An exposed phenylalanine, third from the end of the chain, marks the binding site on this target, a YbeD family protein from an unclassified Mesosutterella. It lies on a short strand, with helices and other strands completing the surface. The binder was a nanobody of 116 residues. Every structure here was generated by a model, and every effect on binding was predicted from those structures rather than measured.

Target sequence: MKEENQRRQVLVFPCPFTIKVVGIKRESLFDEINSCVLELCPEYSPEKTARRLSARGRYESFSVVVQAQSREHLDHLYAKLVKIEGVKFVL

Starting nanobody: EVQLVESGGGLVQAGGSLRLFCAASGFTVSDYAMAWLRQAPGKRREWVALITPLGYLNYADSVKDRFTISRDNAKNTVSLQMNSLKPEDTAIYFCARLYDPEVDLWGQGTQVTVSS

Predicted structure:
């Protein structure tokens, strides 16, 4: 869901774009994120995704790099990623 | 100096509405993910709502469809419209700036009290 009339960042598509996914740490979360991203981004390379644990290990963040084809492509990615079980927010 | 200042809190009857404001200085709000969090007495601070630089919105399930986060780039502010308020929404509400992916700047908070 987009907020109307917000000032947009200037992006020239296609471009590399980093999406940050933050969720509760669980064993299958990375695989679920990767499956979701691969559906929309066939050239995505999971091995390049940086992973960082929170200080107490309760949360994990994933810096997913994709080749964004359009704003609509990013909209679709965000909508799908936010629905994954255990994901708290997508940046 | 970078700073976040919240306002708009107060006492409201259940079912009522309230709008919180967060004024930012020293940086541009649209360059960061900005969030509202809240903390009820004796409870952990929890995420409420978040807006990304591109304008994507994230909401906690407990507030979805009742609260709306928005950003006014001309005034360099973030706001939280809270409708259909419930006693369990009683908390101190904090504005926050995120940097990868942790909060790196907090406001002092504004109290919201919802009476039944």
């Amino acid at each position: 869901m987009k907020e109307e009339n917000q000032r947009r960042q200037v992006l020239v598509f296609p471009c590399p774009f980093t999406i940050k996914v933050v969720g509760i740490k669980r064993e299958s979360l990375f695989d679920e994120i990767n499956s979701c991203v691969l559906e929309l981004c066939p050239e995505y390379s999971p091995e390049k995704t940086a992973r960082r644990l929170s200080a107490r290990g309760r949360y994990e963040s994933f810096s997913v790099v994709v080749q964004a084809q359009s704003r609509e492509h990013l909209d679709h990615l965000y909508a799908k990623l936010v629905k994954i079980e255990g994901v708290k927010f997508v940046l | 100096e970078v700073q976040l200042v919240e306002s708009g809190g107060g006492l409201v009857q259940a079912g009522g509405s309230l709008r919180l404001f967060c004024a930012a200085s020293g940086f541009t709000v649209s360059d960061y993910a900005m969030a509202w969090l809240r903390q009820a007495p004796g409870k952990r601070r929890e995420w409420v709502a978040l807006i990304t630089p591109l304008g994507y919105l994230n909401y906690a399930d407990s507030v979805k469809d009742r609260f709306t986060i928005s950003r006014d780039n001309a005034k360099n502010t973030v706001s939280l419209q809270m409708n259909s308020l419930k006693p369990e929404d009683t908390a101190i509400y904090f504005c926050a700036r995120l940097y990868d992916p942790e909060v790196d700047l907090w406001g002092q908070g504004t109290q919201v009290t919802v009476s039944s």

Numbering runs sequentially along each chain and follows no antibody scheme. At the start, the nanobody's Trp47, Leu50, Asn58 and Leu98 gathered around that phenylalanine, the target's Phe89. Each mutant was built on the best design so far, called the working design, and compared with it.

## Mutant 1: Y56L

For binding to the target, Y56L was predicted to be detrimental. In CDR2, Tyr56 had lain against Leu74, Asp75 and Tyr78 of a target helix, hydrogen bonding to Arg71 and to both the side chain and backbone of Asp75. Leucine touched only Arg71 and Tyr78. Losing both the broad ring and its polar tip probably explained the cost.

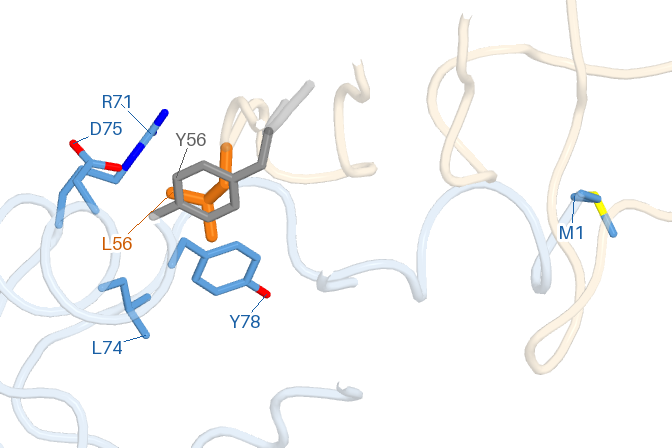
Y56L near the target's Arg71, Asp75 and Tyr78, with the old side chain gray, the new one orange and target residues blue. These views use one predicted model apiece and draw its polar contacts as dashes; the text follows the consensus of the predictions, so the two can differ.

## Mutant 2: Y56W

Y56W left predicted binding about the same. Tryptophan kept a hydrogen bond to the target's Asp75 and packed against Ile19, Leu74, Tyr78, Val90 and Leu91. The pose shifted: the nanobody's Leu57 backbone bonded to the target's Tyr78, while its Leu98 left the target's Leu91. Another large ring with a hydrogen-bond donor apparently served as well, and tyrosine stayed.

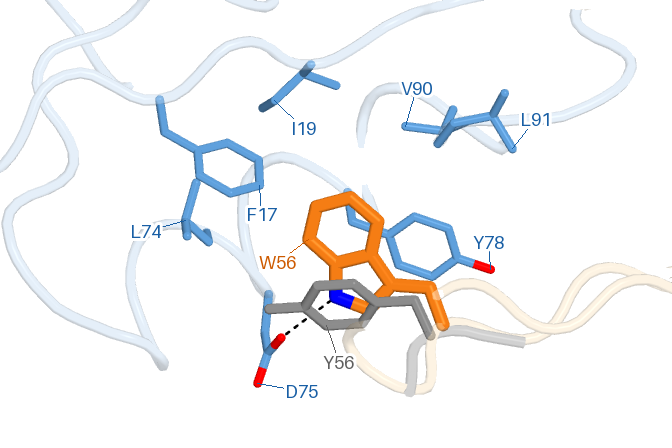
Y56W among the target's Ile19, Leu74, Asp75 and Tyr78.

## Mutant 3: L54V

With L54V, the nanobody was expected to be a much looser partner. Leu54 of CDR2 had rested on the target's Gln9, Leu11 and Phe17, with its backbone bonded to Arg71. The mutant had no reliable pose. Valine is shorter and branches at the beta carbon, next to the backbone, which may have spoiled that fit.

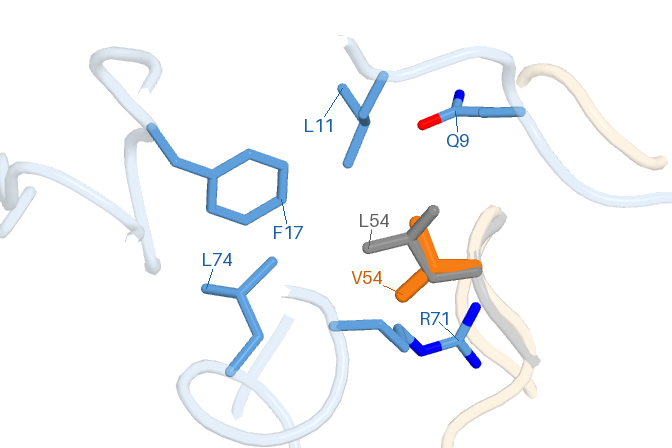
L54V, overlaid on the working design's pose, near the target's Gln9, Leu11 and Phe17.

## Mutant 4: L54T

L54T was predicted to be highly detrimental, and the model could not place the nanobody with confidence. Threonine shares valine's shape and adds a hydroxyl, so it was probably a poor match for the target's nonpolar Leu11 and Phe17.

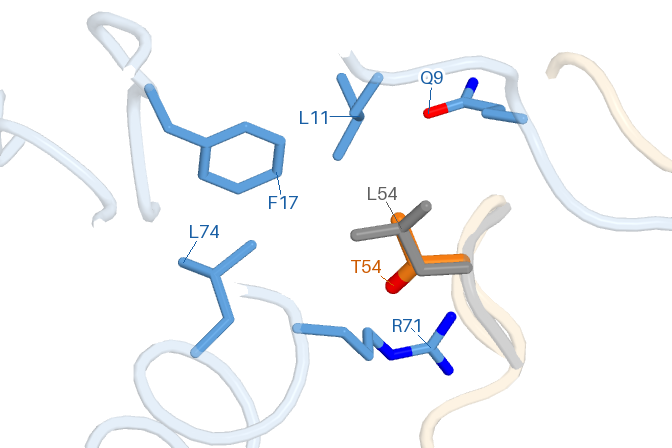
L54T, overlaid on the working design's pose, near the target's Leu11, Phe17 and Arg71.

## Mutant 5: L50Y and Y56A

Together, L50Y and Y56A made predicted binding much weaker, with no dependable pose. Leu50 of CDR2 had packed against the target's Phe89 and Leu91, where tyrosine might have been too bulky. Alanine at 56 removed the ring and hydroxyl that had engaged the target helix. Either substitution could have been responsible.

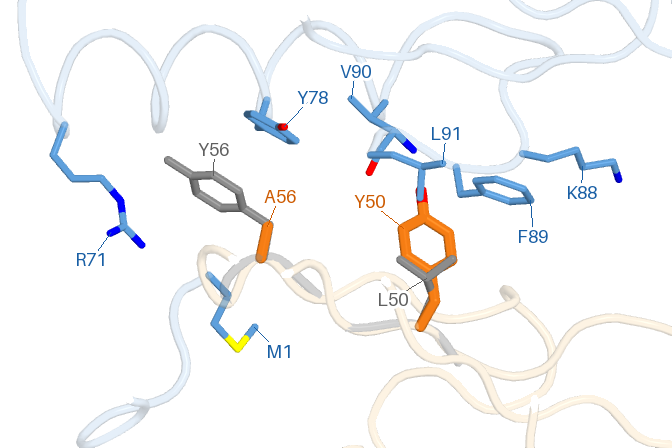
L50Y and Y56A, overlaid on the working design's pose, near the target's Tyr78, Phe89 and Leu91.

## Mutant 6: L50D

L50D was expected to give the target a far looser partner. No convincing complex emerged. Burying a carboxylate against the target's Phe89 and Leu91 would strip it of water without offering a countercharge, a likely reason why aspartate could not replace leucine.

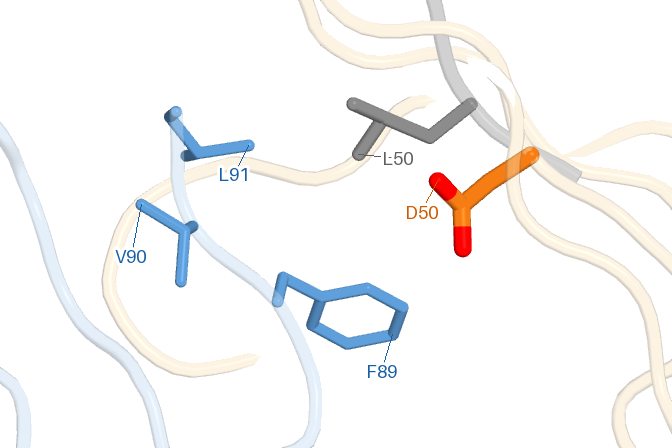
L50D beside the target's Phe89, Val90 and Leu91.

## Mutant 7: T52R

For modelled binding, T52R was strongly detrimental. The small Thr52 of CDR2 had touched the target's Leu91, whereas the arginine mutant found no settled pose. A long, positive side chain may have lacked room there, or been repelled by the target's nearby Lys20.

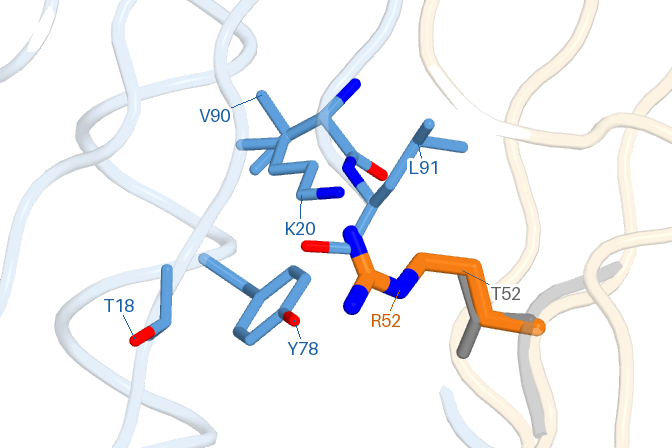
T52R, overlaid on the working design's pose, near the target's Lys20, Tyr78 and Leu91.

## Mutant 8: L57N and D100Y

The pair L57N and D100Y made computed binding much weaker and left the pose uncertain. Leu57 of CDR2 had no steady target contact, while Asp100 of CDR3 had formed salt bridges with the target's Lys20 and Arg52. Losing that charge was the more obvious suspect, although the two substitutions were not separated.

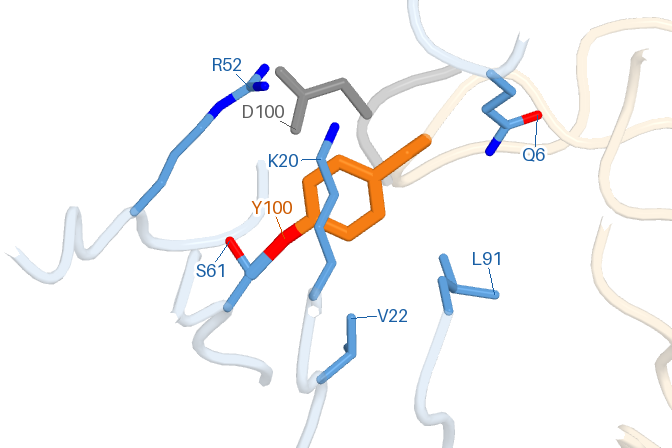
D100Y near the target's Lys20, Val22 and Arg52.

## Mutant 9: T52N and Y56G

Carrying T52N and Y56G, the nanobody was predicted to be a much looser partner, with no trustworthy pose. Asparagine put a more polar group where threonine had met the target's Leu91. Glycine removed the whole side chain facing the target's Asp75 and Tyr78. Their individual costs remained unknown.

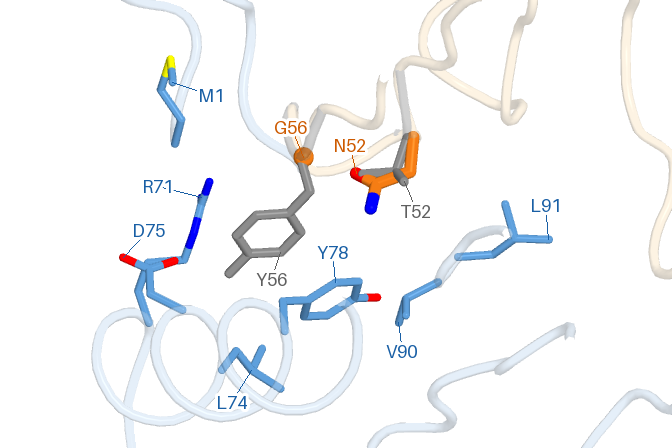
T52N and Y56G, overlaid on the working design's pose, near the target's Asp75, Tyr78 and Leu91.

## Mutant 10: D31L and P101E

For binding to the target, D31L with P101E was predicted to be highly beneficial. In CDR1, Asp31 had made no steady contact, but leucine packed against the target's Arg7, whose long side chain offers nonpolar surface as well as charge.

In CDR3, Pro101 had merely rested on the target's Ser61. Glutamate hydrogen bonded to that serine, packed against Lys20 and Val22, and formed salt bridges with Lys20 and Arg52. A second acid plausibly suited this basic patch, though neither substitution could be credited alone. Both entered the working design.

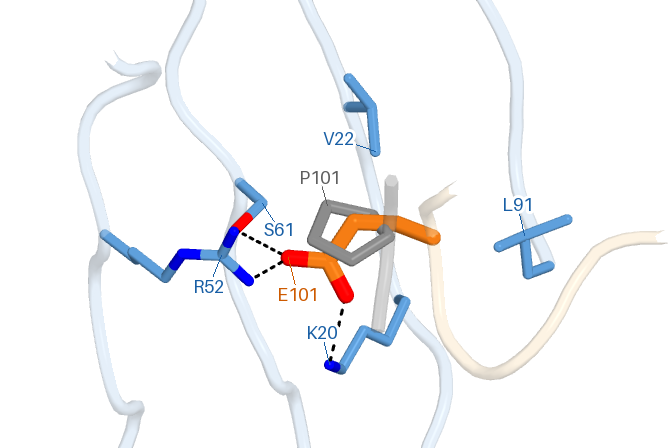
P101E among the target's Lys20, Val22, Arg52 and Ser61.

## Mutant 11: D100G

D100G made predicted binding weaker. Asp100 had packed against the target's Lys20 and formed a salt bridge with it, while glycine only grazed Lys20 and Leu91. The aspartate thus seemed useful even with the nanobody's Glu101 next door, although glycine may also have loosened the loop.

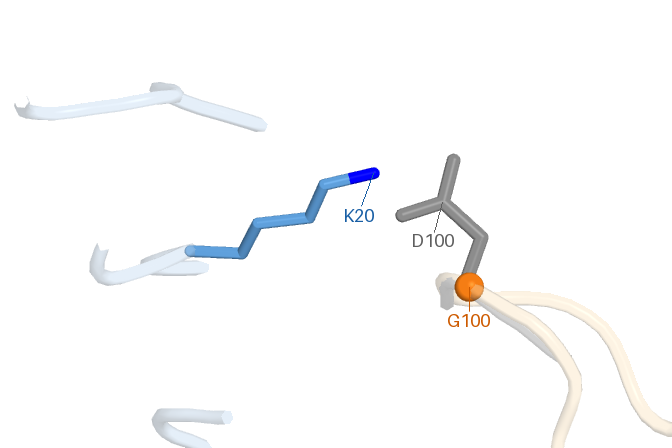
D100G beside the target's Lys20.

## Mutant 12: L50G and N58Q

With L50G and N58Q, the nanobody was expected to be a far looser partner. Glycine gave up Leu50's packing on the target's Phe89 and Leu91. Also in CDR2, glutamine kept Asn58's contacts with the target's Phe89 and Val90, including the bond to the Val90 backbone, and reached Val82 too. Elsewhere, the nanobody's Thr52 and Asp100 lost packing. The gap at 50 was the likelier cause, though it was not tested alone.

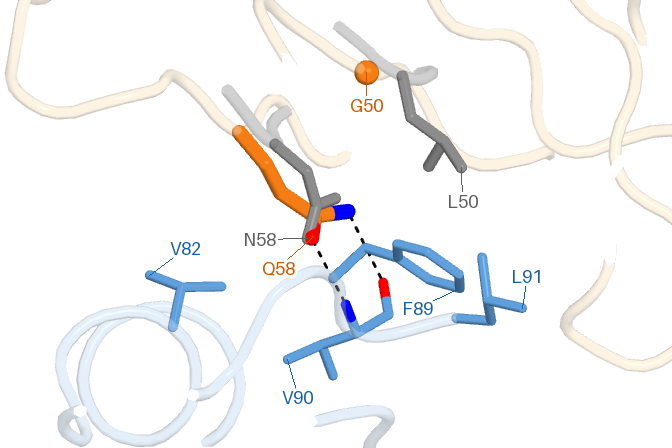
L50G and N58Q near the target's Val82, Phe89, Val90 and Leu91.

## Mutant 13: Y99P

Y99P was predicted to be beneficial. Tyr99 of CDR3 had packed against the target's Arg7, whereas proline accepted a hydrogen bond from it through the backbone. The nanobody's Thr28 also gained side-chain and backbone bonds to the target's Glu4, while its Leu98 lost contact with Leu91. Removing the ring may have let the binder settle against this first target helix. Pro99 was carried forward.

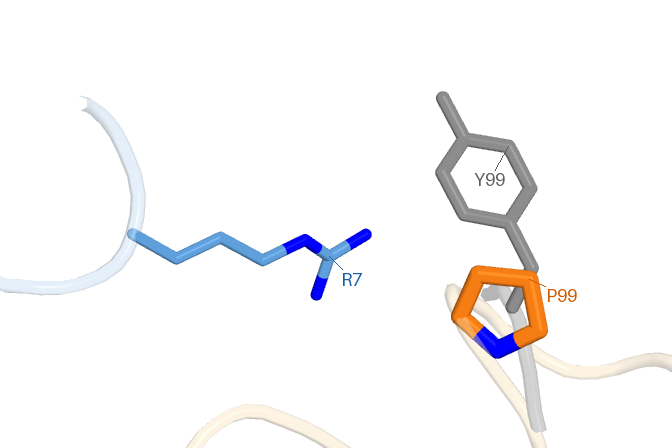
Y99P beside the target's Arg7.

## Mutant 14: P99E

P99E made little difference to predicted binding. Glutamate traded the backbone bond to the target's Arg7 for a salt bridge with it. Since two such different residues did equally well, a polar link to Arg7 seemed to matter more than proline's rigidity. Proline was retained.

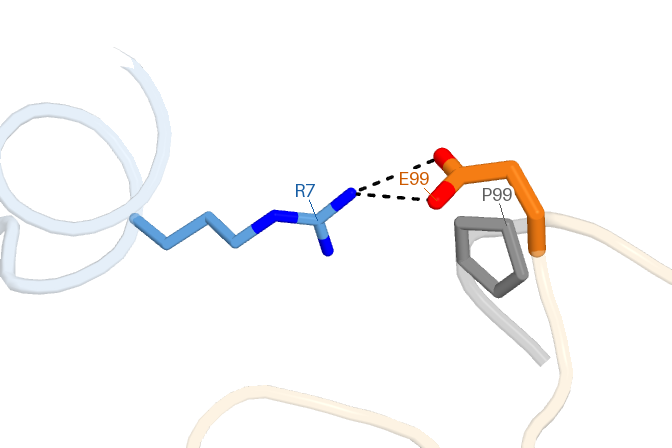
P99E beside the target's Arg7.

## Mutant 15: G26K

With G26K, the nanobody was expected to be an essentially unchanged partner. At this CDR1 position, glycine and lysine alike only brushed the target's Glu4. The added positive charge formed no salt bridge and was not kept.

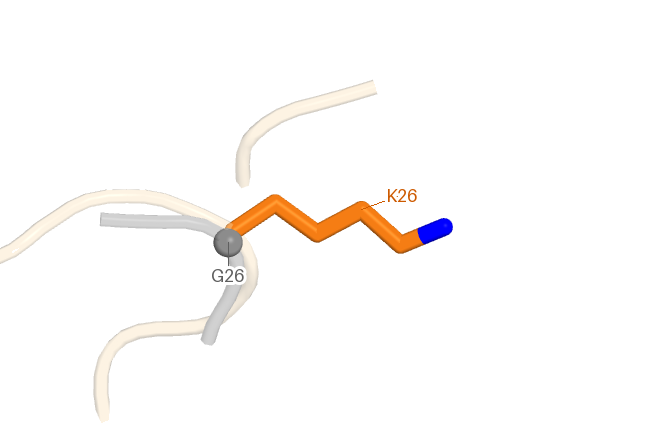
G26K, with no target residue close enough to be drawn.

## Mutant 16: F27W and Y56F

For computed binding, F27W with Y56F was detrimental. Phe27 of CDR1 had grazed the target's Glu4, and tryptophan made no steady contact. Phenylalanine at 56 still packed along the target helix but lost the hydrogen bonds to Arg71 and Asp75. The nanobody's Thr28 and Leu31 also lost their bonds to the target's Glu4 and Arg7, respectively. Both loops suffered, so the missing hydroxyl could not take all the blame.

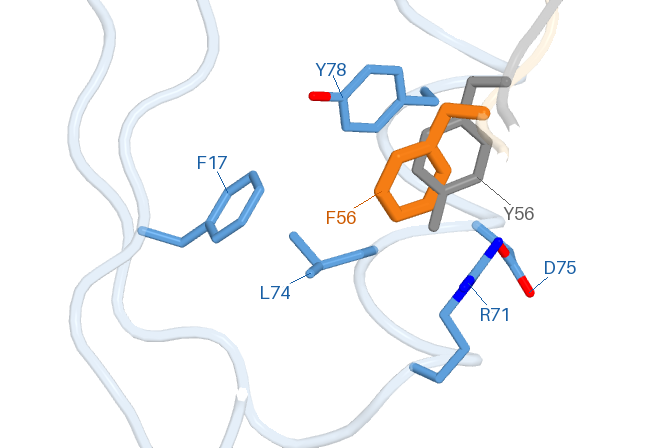
Y56F against the target's Arg71, Leu74, Asp75 and Tyr78.

## Mutant 17: F27L

F27L left modelled binding much as it was. Leucine, like phenylalanine, scarcely reached the target's Glu4. The nanobody's Tyr32 gained a hydrogen bond to that glutamate, but with no clear benefit, so Phe27 stayed.

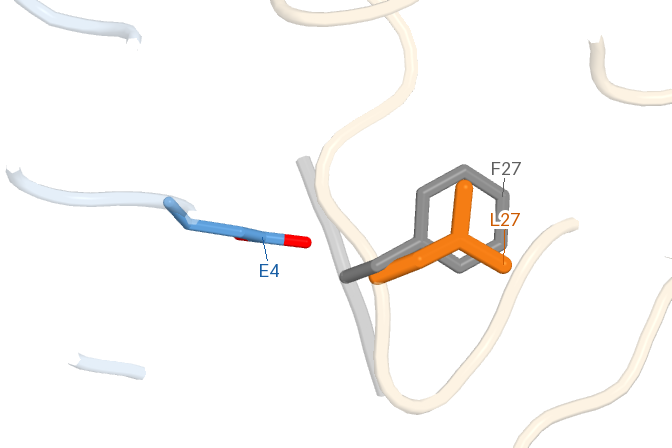
F27L near the target's Glu4.

## Mutant 18: Y32T and L54I

Y32T and L54I together were predicted to make a much looser partner. Tyr32 of CDR1 had packed against the target's Glu4 and Arg7, and threonine held neither. Isoleucine kept Leu54's contacts with the target's Leu11, Phe17 and Arg71. However, the pose shifted, and the nanobody's Thr28 and Leu31 came away from Glu4, while its Asp100 regained the salt bridge to the target's Arg52. The contacts pointed to CDR1, but isoleucine is beta-branched like valine and threonine and may have contributed.

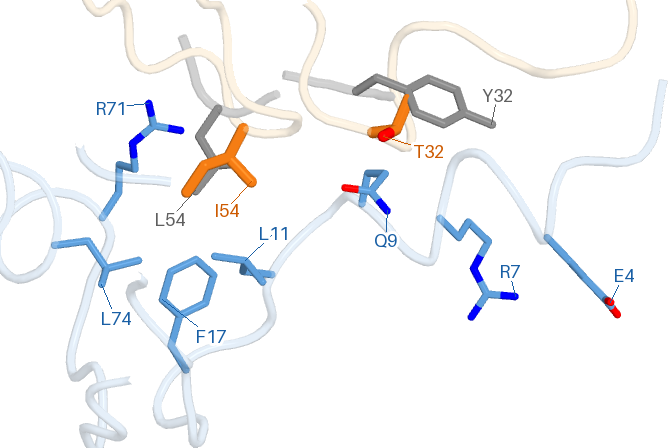
Y32T and L54I near the target's Glu4, Arg7, Leu11 and Phe17.

## Mutant 19: N58S

For binding to the target, N58S was predicted to be beneficial. Serine, like asparagine, packed against the target's Phe89 and hydrogen bonded to the Val90 backbone. These unchanged contacts did not explain the gain. Ser58 joined the working design.

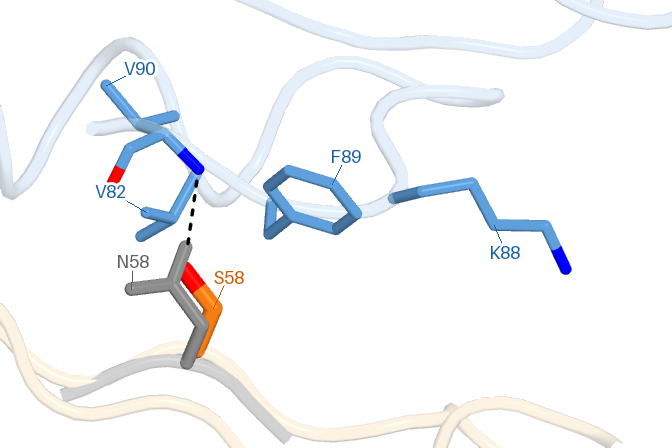
N58S near the target's Lys88, Phe89 and Val90.

## The final design and the target's preferences

The best design combined D31L, N58S, Y99P and P101E. It had a confidently modelled interface and was predicted to bind far better than the starting nanobody.

Final nanobody: EVQLVESGGGLVQAGGSLRLFCAASGFTVSLYAMAWLRQAPGKRREWVALITPLGYLSYADSVKDRFTISRDNAKNTVSLQMNSLKPEDTAIYFCARLPDEEVDLWGQGTQVTVSS

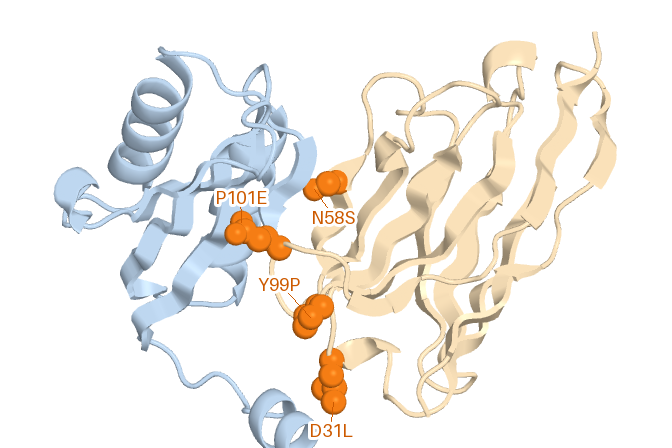
The final complex, with the target pale blue, the binder pale orange and the side chains that differ from the start shown as orange spheres.

The predictions favored a close nonpolar fit around the target's Phe89 and Leu91, supplied by the binder's Trp47, Leu50 and compact Thr52, with serine at 58 bonding to the target's Val90 backbone. They favored leucine at binder position 54 against the target's Leu11 and Phe17. At 56, they favored a large ring able to hydrogen bond to the target's Asp75, either tyrosine or tryptophan.

On the charged surfaces, the preferred designs placed acids at binder positions 100 and 101, facing the target's Lys20 and Arg52. They met the target's Glu4 and Arg7 with Thr28, Leu31, Tyr32 and either proline or glutamate at 99. Binder positions 26 and 27 offered little to gain.

The predictions argued against aspartate at 50, arginine at 52, short beta-branched residues at 54, and losing the ring at 56 or the acid at 100. Glycine or tyrosine at 50, isoleucine at 54, phenylalanine at 56 and threonine at 32 were also suspect, though each was seen only alongside another substitution.